Client: The target is a bacterial carrier domain-containing protein, with this sequence: MNRTTIVEQLKNYIAQDVLLGKDSGLDEMTPLLAWGLINSLEMVKLLRFIRQRFSVDISTDKLSADSFTDIASIANLILEQMPTQS

The starting nanobody is: DVQLVESGGGLVQPGGSLRLSCAASGFTSSIPAMGWFRQAPGKEREFIGAIMIEFGLIYYAVSEKGRFTISRDNSKNTLYLQMNSLRPEDTAVYYCAANRDGSLNVEAGYYDYWGQGTLVTVSS

Predicted complex (target, then binder):
Amino acid sequence: MNRTTIVEQLKNYIAQDVLLGKDSGLDEMTPLLAWGLINSLEMVKLLRFIRQRFSVDISTDKLSADSFTDIASIANLILEQMPTQS
Amino acid sequence: DVQLVESGGGLVQPGGSLRLSCAASGFTSSIPAMGWFRQAPGKEREFIGAIMIEFGLIYYAVSEKGRFTISRDNSKNTLYLQMNSLRPEDTAVYYCAANRDGSLNVEAGYYDYWGQGTLVTVSS
């Protein structure tokens, strides 16, 4: 699975399940944390979505603001944690 | 009753350090998010940084990165702000804030609870 597909799937999830269809202007650089779009409950749900969709378990010690600031950063983290592909 | 109480403010010389504390009480469950703001005379409250308590996820204002550090005690009821390399322009009332939904918004209007503030004076 490539980065573009991961970004698209994250964007669709956030648009539908976090923003409830009110996703005008959402892109991969939208500040998820600074604008308060992902709260603590949505973080739990997002981590569950990532586990289900990408088979990636992100441990709490890997959670950082740099990794979760936007969709692009989350996609990069998912790519780093995916089972080896070359 | 939810209460946030800041402490540790005072007079410090330029280049000095201070550690502020914020004690939280009256929450029925763990506090989802807490943060630090400051307000200089005649200015609006300025975001310093915030933490999602259960995740330990900390977001800092870009301008404050490197000099200020947010941390918490093991009980997760006390938030700290370590301030290093203090300058006269850091003189302000420092506020602790919390919100129940656990978002880390940079805008003060998104925080439900506020402390009374603690004054930090950095004098030349």
């Amino acid at each position: 699975m490539n980065r573009t597909t991961i970004v698209e799937q994250l964007k669709n999830y956030i648009a539908q399940d976090v923003l409830l269809g009110k996703d005008s202007g959402l892109d991969e650089m939208t500040p998820l944390l600074a604008w308060g779009l992902i709260n603590s409950l949505e973080m739990v749900k997002l981590l569950r979505f990532i586990r289900q969709r990408f088979s990636v378990d992100i441990s709490t010690d890997k959670l950082s603001a740099d990794s979760f600031t936007d969709i692009a950063s989350i996609a990069n983290l998912i790519l780093e944690q995916m089972p080896t592909q070359s | 009753d939810v209460q946030l109480v800041e402490s540790g403010g005072g007079l410090v010389q330029p280049g000095g350090s201070l550690r502020l504390s914020c004690a939280a009480s009256g929450f029925t469950s763990s506090i989802p998010a807490m943060g630090w703001f400051r307000q200089a005379p005649g200015k609006e409250r300025e975001f310093i940084g915030a933490i999602m308590i259960e995740f330990g996820l900390i977001y800092y204002a870009v301008s404050e990165k490197g000099r200020f550090t947010i941390s918490r005690d093991n009980s997760k009821n006390t938030l700290y702000l370590q301030m290093n390399s203090l300058r006269p322009e850091d003189t302000a009332v420092y506020y602790c804030a919390a919100n129940r939904d656990g978002s880390l918004n940079v805008e003060a209007g998104y925080y439900d609870y506020w402390g009374q503030g603690t004054l930090v004076t950095v004098s030349s």

Consultant: Every structure and outcome here is a computed prediction, and none comes from a laboratory measurement.

Client: Numbering each chain sequentially, what happens with threonine in place of the binder's Phe55 and phenylalanine in place of its Val106?

Consultant: That variant is far inferior by the score. In the starting design, Phe55 in CDR2 rests against the target's Ser40, Met43, Val44 and Leu63, while Val106 in CDR3 touches target Ala34 and shares a backbone hydrogen bond with it. The variant has no reliable predicted placement. Losing a ring from a largely hydrophobic patch could be responsible, but so could the added bulk at 106. The starting design remains our template, the best so far.

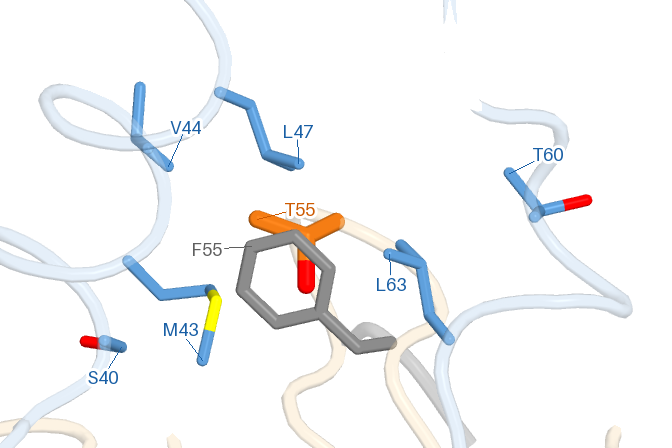
Threonine (new, orange) in place of binder Phe55 (old, gray), with target residues in blue, including Ser40, Met43, Val44 and Leu63. Only one of the repeated predictions is pictured each time, with dashes for its possible hydrogen bonds; a bond that most other predictions lack is treated as absent in the text.

Client: What about tryptophan in place of Leu104, in CDR3?

Consultant: By the score, it is far inferior to the template. Leu104 only grazes the target's Leu33 and Ala34, yet with tryptophan the binder cannot be placed with confidence. The loop may have trouble accommodating such a large, rigid ring.

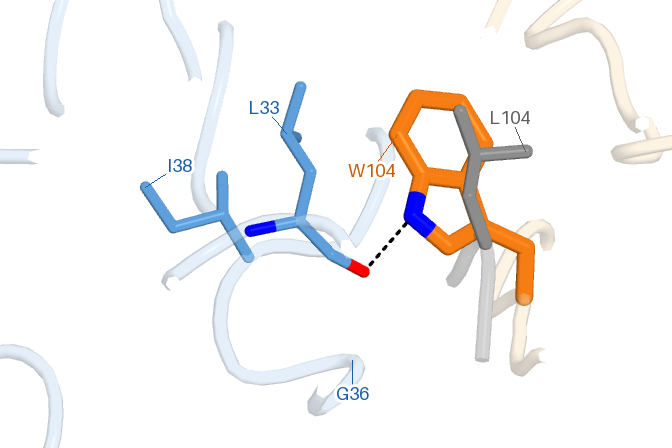
Tryptophan in place of binder Leu104, with target Leu33, Gly36 and Ile38.

Client: And glutamate in place of Met52, in CDR2?

Consultant: This is also far inferior by the score. Met52 lies against the target's Asn39 and Met43, whereas the variant's arrangement is too uncertain to read contacts from. A plausible inference is that a charged carboxylate is costly to bury where a nonpolar side chain fits.

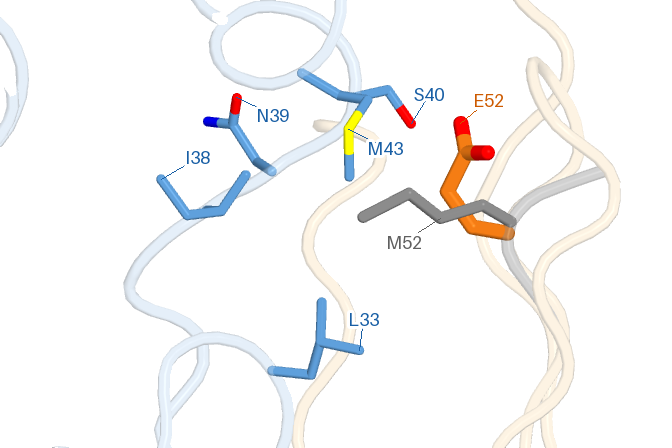
Glutamate in place of binder Met52, overlaid on the template's pose, with target residues including Asn39, Ser40 and Met43.

Client: How does asparagine in place of Asp101 fare, in CDR3?

Consultant: It is about level by the score, so the template stays. Asp101 makes a backbone-to-backbone hydrogen bond with target Ser40, while asparagine only brushes that residue and neighbouring Asn39. Removing the charge while keeping the shape brings no evident benefit.

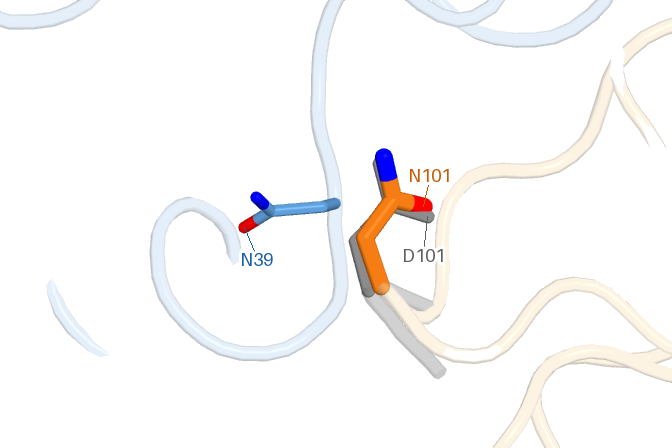
Asparagine in place of binder Asp101, with target Asn39.

Client: And valine in place of that same Asp101?

Consultant: Valine is superior by the score, and this variant becomes the template. The backbone bond to target Ser40 persists, while the binder's Ser103 eases away from target Gly36 and Asn39. Those contacts do not explain the gain. Valine might favor a useful loop shape, but that is conjecture.

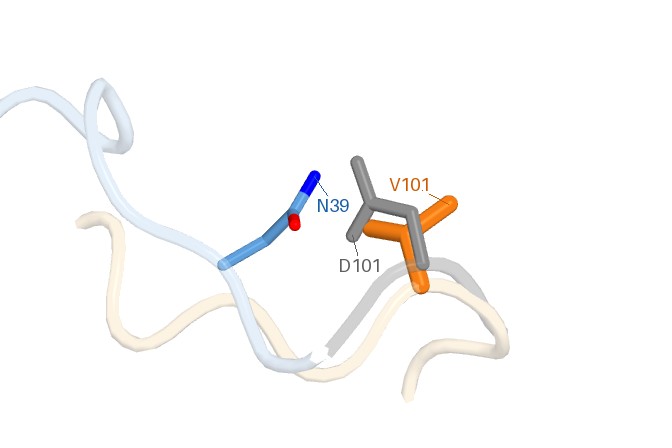
Valine in place of binder Asp101, with target Asn39.

Client: What does threonine in place of the binder's Val101 do?

Consultant: It comes out inferior by the score, and valine stays. Threonine keeps the backbone bond to target Ser40, but the binder's Gly102 loses a hydrogen bond to that serine. Threonine is branched like valine, with a hydroxyl replacing a methyl, so branching alone seems insufficient.

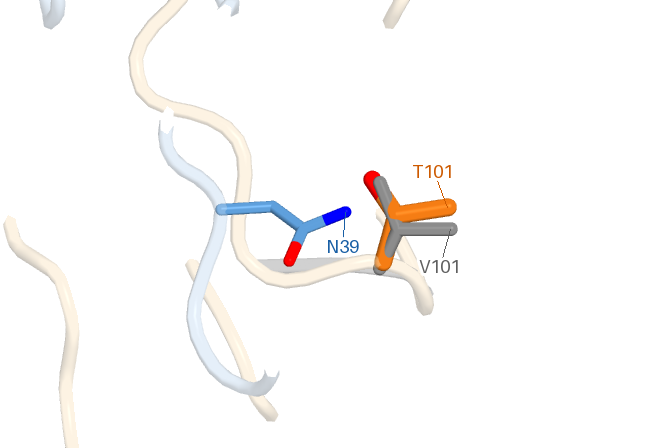
Threonine in place of binder Val101, with target Asn39.

Client: What about phenylalanine in place of the binder's Leu104?

Consultant: The variant is inferior by the score, and by a wide margin. The ring settles against target Leu33, which leucine only skims, but the binder's Asn105 stops packing against target Trp35 and Gly36. The ring appears to gain its contact at the expense of the adjoining loop.

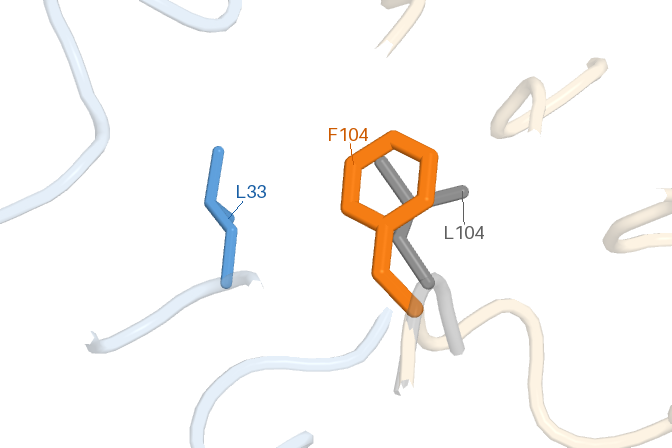
Phenylalanine in place of binder Leu104, with target Leu33.

Client: Suppose the binder has tyrosine in place of both Phe55 and Ser103?

Consultant: That pair is far inferior by the score. In the template, Phe55 covers the target's Ser40, Met43, Val44, Leu47 and Leu63, and Ser103 in CDR3 lightly touches target Gly36 and Asn39. No dependable complex emerges for the variant. A hydroxyl on the hydrophobic patch or crowding at 103 could be the cause, and the two cannot be separated here.

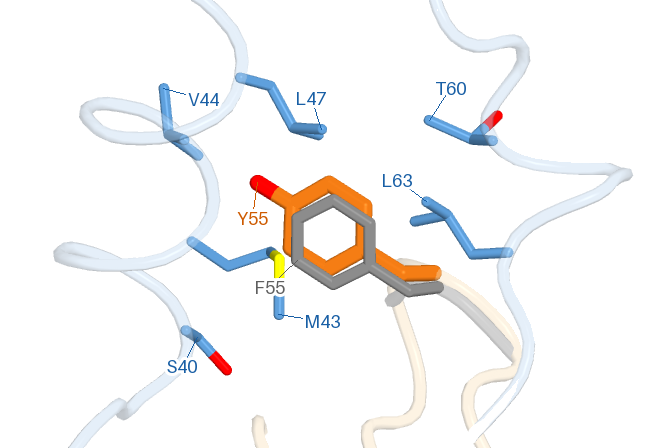
Tyrosine in place of binder Phe55, with target residues including Met43, Val44, Leu47 and Leu63.

Client: And methionine in place of Asn105, in CDR3?

Consultant: By the score, methionine is far inferior. It still lies against the target's Trp35 and Gly36, but lacks asparagine's hydrogen bond to the Trp35 backbone, and the binder's Val106 loses its backbone bond to target Ala34. Binder Leu57 and Leu104 gain contact with target Leu33, but that packing apparently cannot replace the hydrogen bonds aligning this loop.

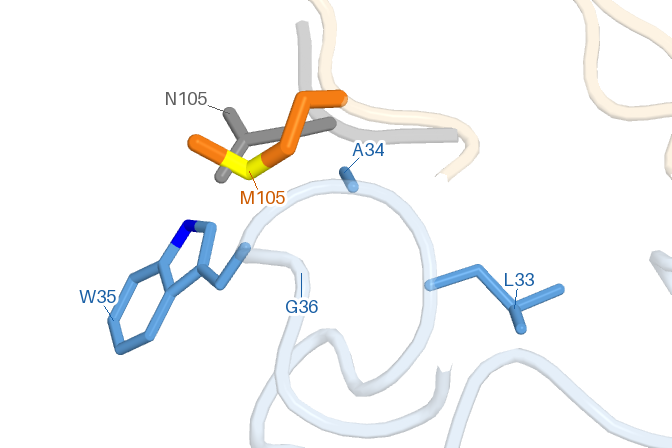
Methionine in place of binder Asn105, with target Leu33, Ala34, Trp35 and Gly36.

Client: How about alanine in place of the binder's Val101?

Consultant: Alanine is inferior by the score. The backbone bond to target Ser40 gives way to faint contact with it and Asn39, although binder Leu104 now packs against target Leu33. Since alanine has the same backbone atoms, the side chain probably influences how the loop sits.

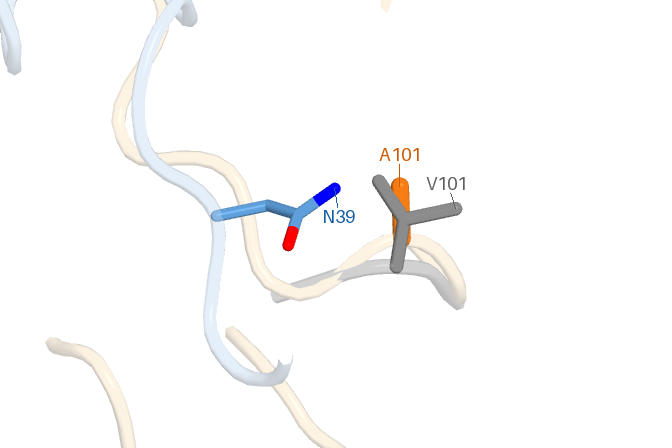
Alanine in place of binder Val101, with target Asn39.

Client: And proline in place of the binder's Leu104?

Consultant: Proline is far inferior by the score. Where leucine lightly touches target Leu33 and Ala34, this variant yields no trustworthy arrangement. Proline restricts the backbone and removes its amide hydrogen, so it may distort the loop that carries the neighbouring hydrogen bonds.

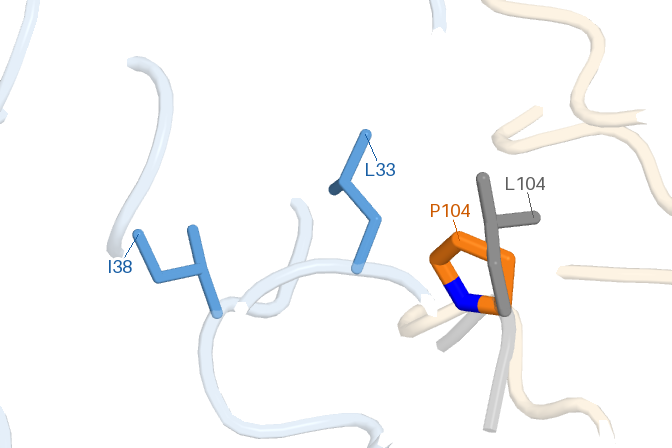
Proline in place of binder Leu104, with target Leu33 and Ile38.

Client: What happens with valine in place of Ile53 and methionine in place of Tyr59, both in CDR2?

Consultant: Together they are superior by the score, and both enter the template. Neither residue at 53 has a consistent contact with the target. Met59 keeps tyrosine's contacts with target Ala34 and Ala65 and also reaches Leu33. A flexible, nonpolar chain may suit that hydrophobic surface, though neither substitution can be credited alone.

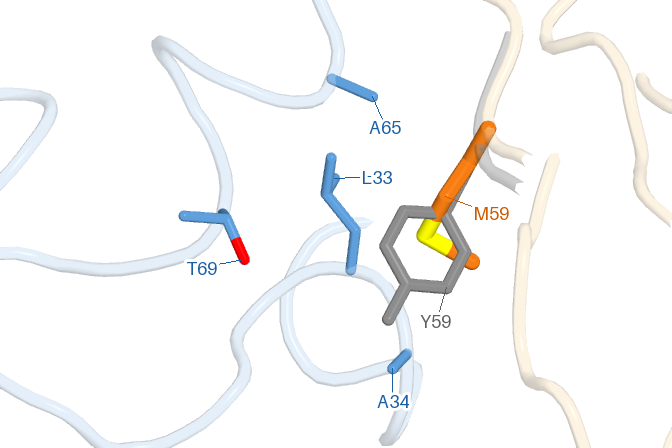
Methionine in place of binder Tyr59, with target Leu33, Ala34, Ala65 and Thr69.

Client: What about leucine in place of the binder's Phe55?

Consultant: It is roughly equal by the score, and phenylalanine stays. In this template the ring meets target Ser40, Met43, Val44 and Leu47, while leucine meets Met43 and Leu63. Binder Leu57 also gains target Leu63, but binder Met52 leaves target Met43 and binder Val101 loses its backbone bond to target Ser40. The patch seems to accept a sizeable nonpolar side chain without requiring a ring.

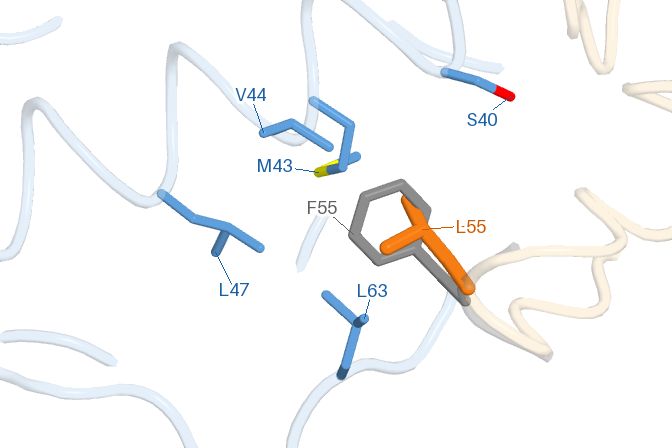
Leucine in place of binder Phe55, with target Ser40, Met43, Val44, Leu47 and Leu63.

Client: Suppose the binder has phenylalanine in place of Ile58 and tyrosine in place of Val106?

Consultant: By the score, the combination is far inferior. Position 58, in CDR2, only grazes target Ala65 either way. Tyr106 keeps valine's packing and backbone bond with target Ala34 and adds Trp35, and binder Leu57 gains target Leu63. These contacts do not explain the drop, and either substitution could be responsible.

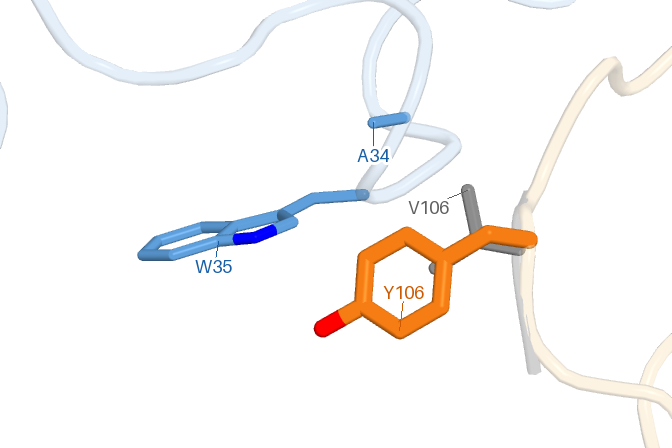
Tyrosine in place of binder Val106, with target Ala34 and Trp35.

Client: How does methionine in place of Glu54 fare, in CDR2?

Consultant: It is superior by the score and joins the template. Both side chains only brush the target's Ser40 and Val44, and binder Met52 loses its contact with target Met43, so added packing is not the explanation. Removing a charge beside the hydrophobic patch may help.

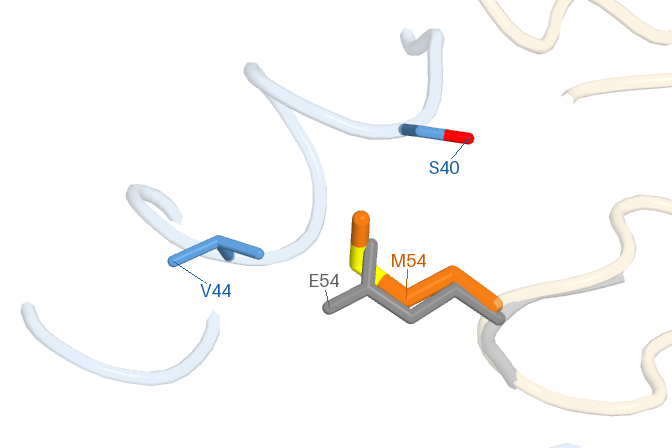
Methionine in place of binder Glu54, with target Ser40 and Val44.

Client: And tryptophan in place of Leu57, in the same loop?

Consultant: That variant is inferior by the score. Leucine rests on target Ser64 and Ala65. Tryptophan keeps both, adds Leu33, Met43, Leu63 and Phe68, and hydrogen bonds to the Leu63 backbone. Binder Met54 settles onto target Ser40, while binder Met59 loses target Ala65. The ring may crowd its neighbour, but the contacts give no clear reason, and touching more of the target is not itself an improvement.

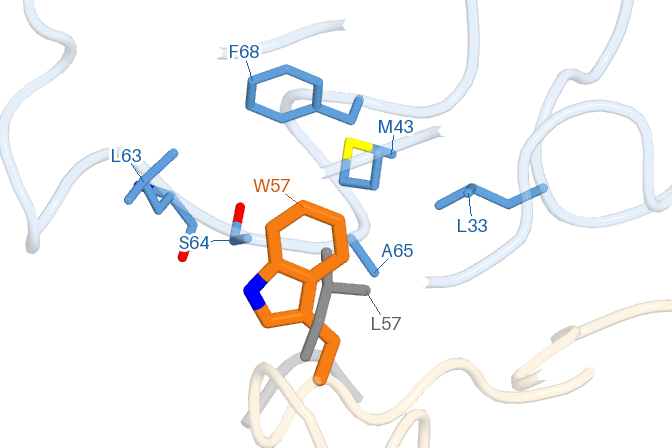
Tryptophan in place of binder Leu57, with target Leu33, Met43, Leu63, Ser64, Ala65 and Phe68.

Client: What does glutamate in place of the binder's Val101 do?

Consultant: The two are about even by the score, so valine stays. Both lie against target Asn39 and make the backbone bond to Ser40. Since a charged side chain of a different shape does as well, the position apparently needs neither hydrophobicity nor branching.

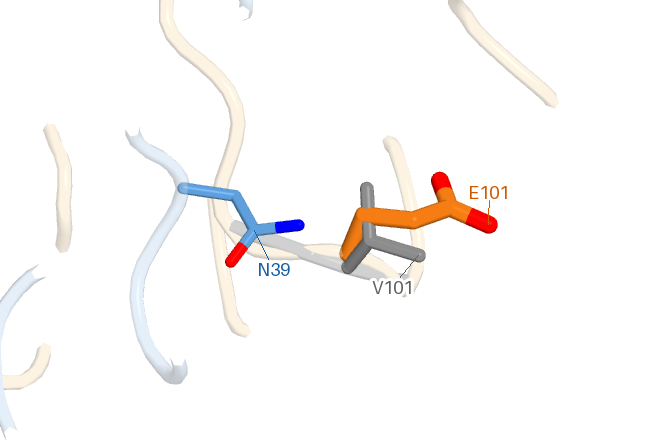
Glutamate in place of binder Val101, with target Asn39.

Client: What about phenylalanine in place of the binder's Leu104 on the present template?

Consultant: Here too it is far inferior by the score. Instead of skimming target Leu33 and Ala34, residue 104 now lies against Met43 and Leu63 and makes a backbone bond with Ile38, and the binder shifts on the target. Binder Phe55 trades target Met43 and Leu47 for Ser40 and Leu41, binder Leu57 gains target Ser40, and binder Met52 loses target Asn39. The new ring seems to compete for the patch that CDR2 otherwise occupies.

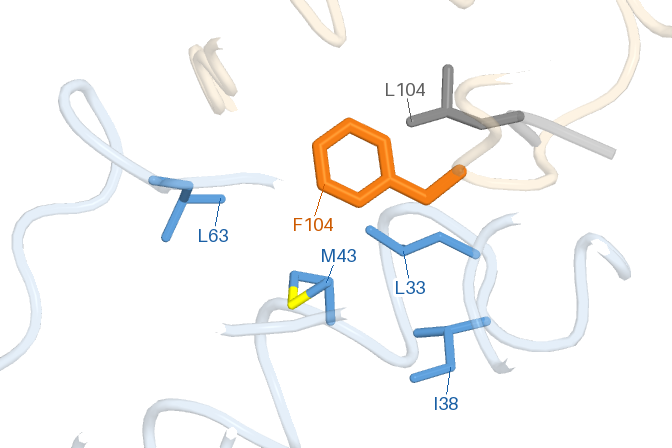
Phenylalanine in place of binder Leu104, with target Leu33, Ile38, Met43 and Leu63.

Client: Which design is best overall?

Consultant: The one with valine in place of Ile53, methionine in place of Glu54, methionine in place of Tyr59 and valine in place of Asp101. It is far superior to the start by the score, and its interface is predicted with confidence. Its sequence is: DVQLVESGGGLVQPGGSLRLSCAASGFTSSIPAMGWFRQAPGKEREFIGAIMVMFGLIMYAVSEKGRFTISRDNSKNTLYLQMNSLRPEDTAVYYCAANRVGSLNVEAGYYDYWGQGTLVTVSS

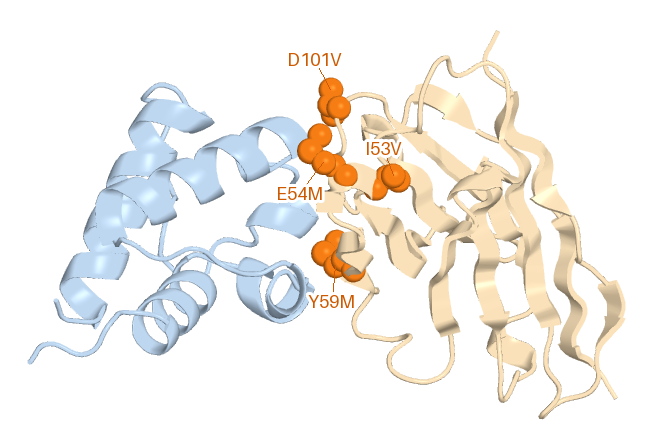
The whole final complex, with the target pale blue, the binder pale orange and the side chains that differ from the start as orange spheres.

Client: So what does this target want from a binder?

Consultant: The predictions favor nonpolar packing from CDR2 and hydrogen bonds from CDR3. In CDR2, that means phenylalanine or leucine at 55 on the patch around target Met43 and Leu63, methionine at 52 against target Asn39, and leucine at 57 on target Ser64 and Ala65. Methionine is preferred at 54, and methionine at 59, over target Leu33, Ala34 and Ala65, is favored together with valine at 53.

In CDR3, they favor backbone bonds from binder 101 and Gly102 to target Ser40 and from binder Val106 to target Ala34, plus the bond from binder Asn105 to the backbone of target Trp35. Valine or glutamate serves best at 101, and leucine is preferred at 104 despite its slight contact.

They disfavor glutamate at binder position 52, tryptophan at 57, threonine or alanine at 101, aromatic rings or proline at 104, and methionine at 105. Threonine or tyrosine at 55 and aromatic rings at 58, 103 or 106 are also suspect, though those appear only in paired substitutions.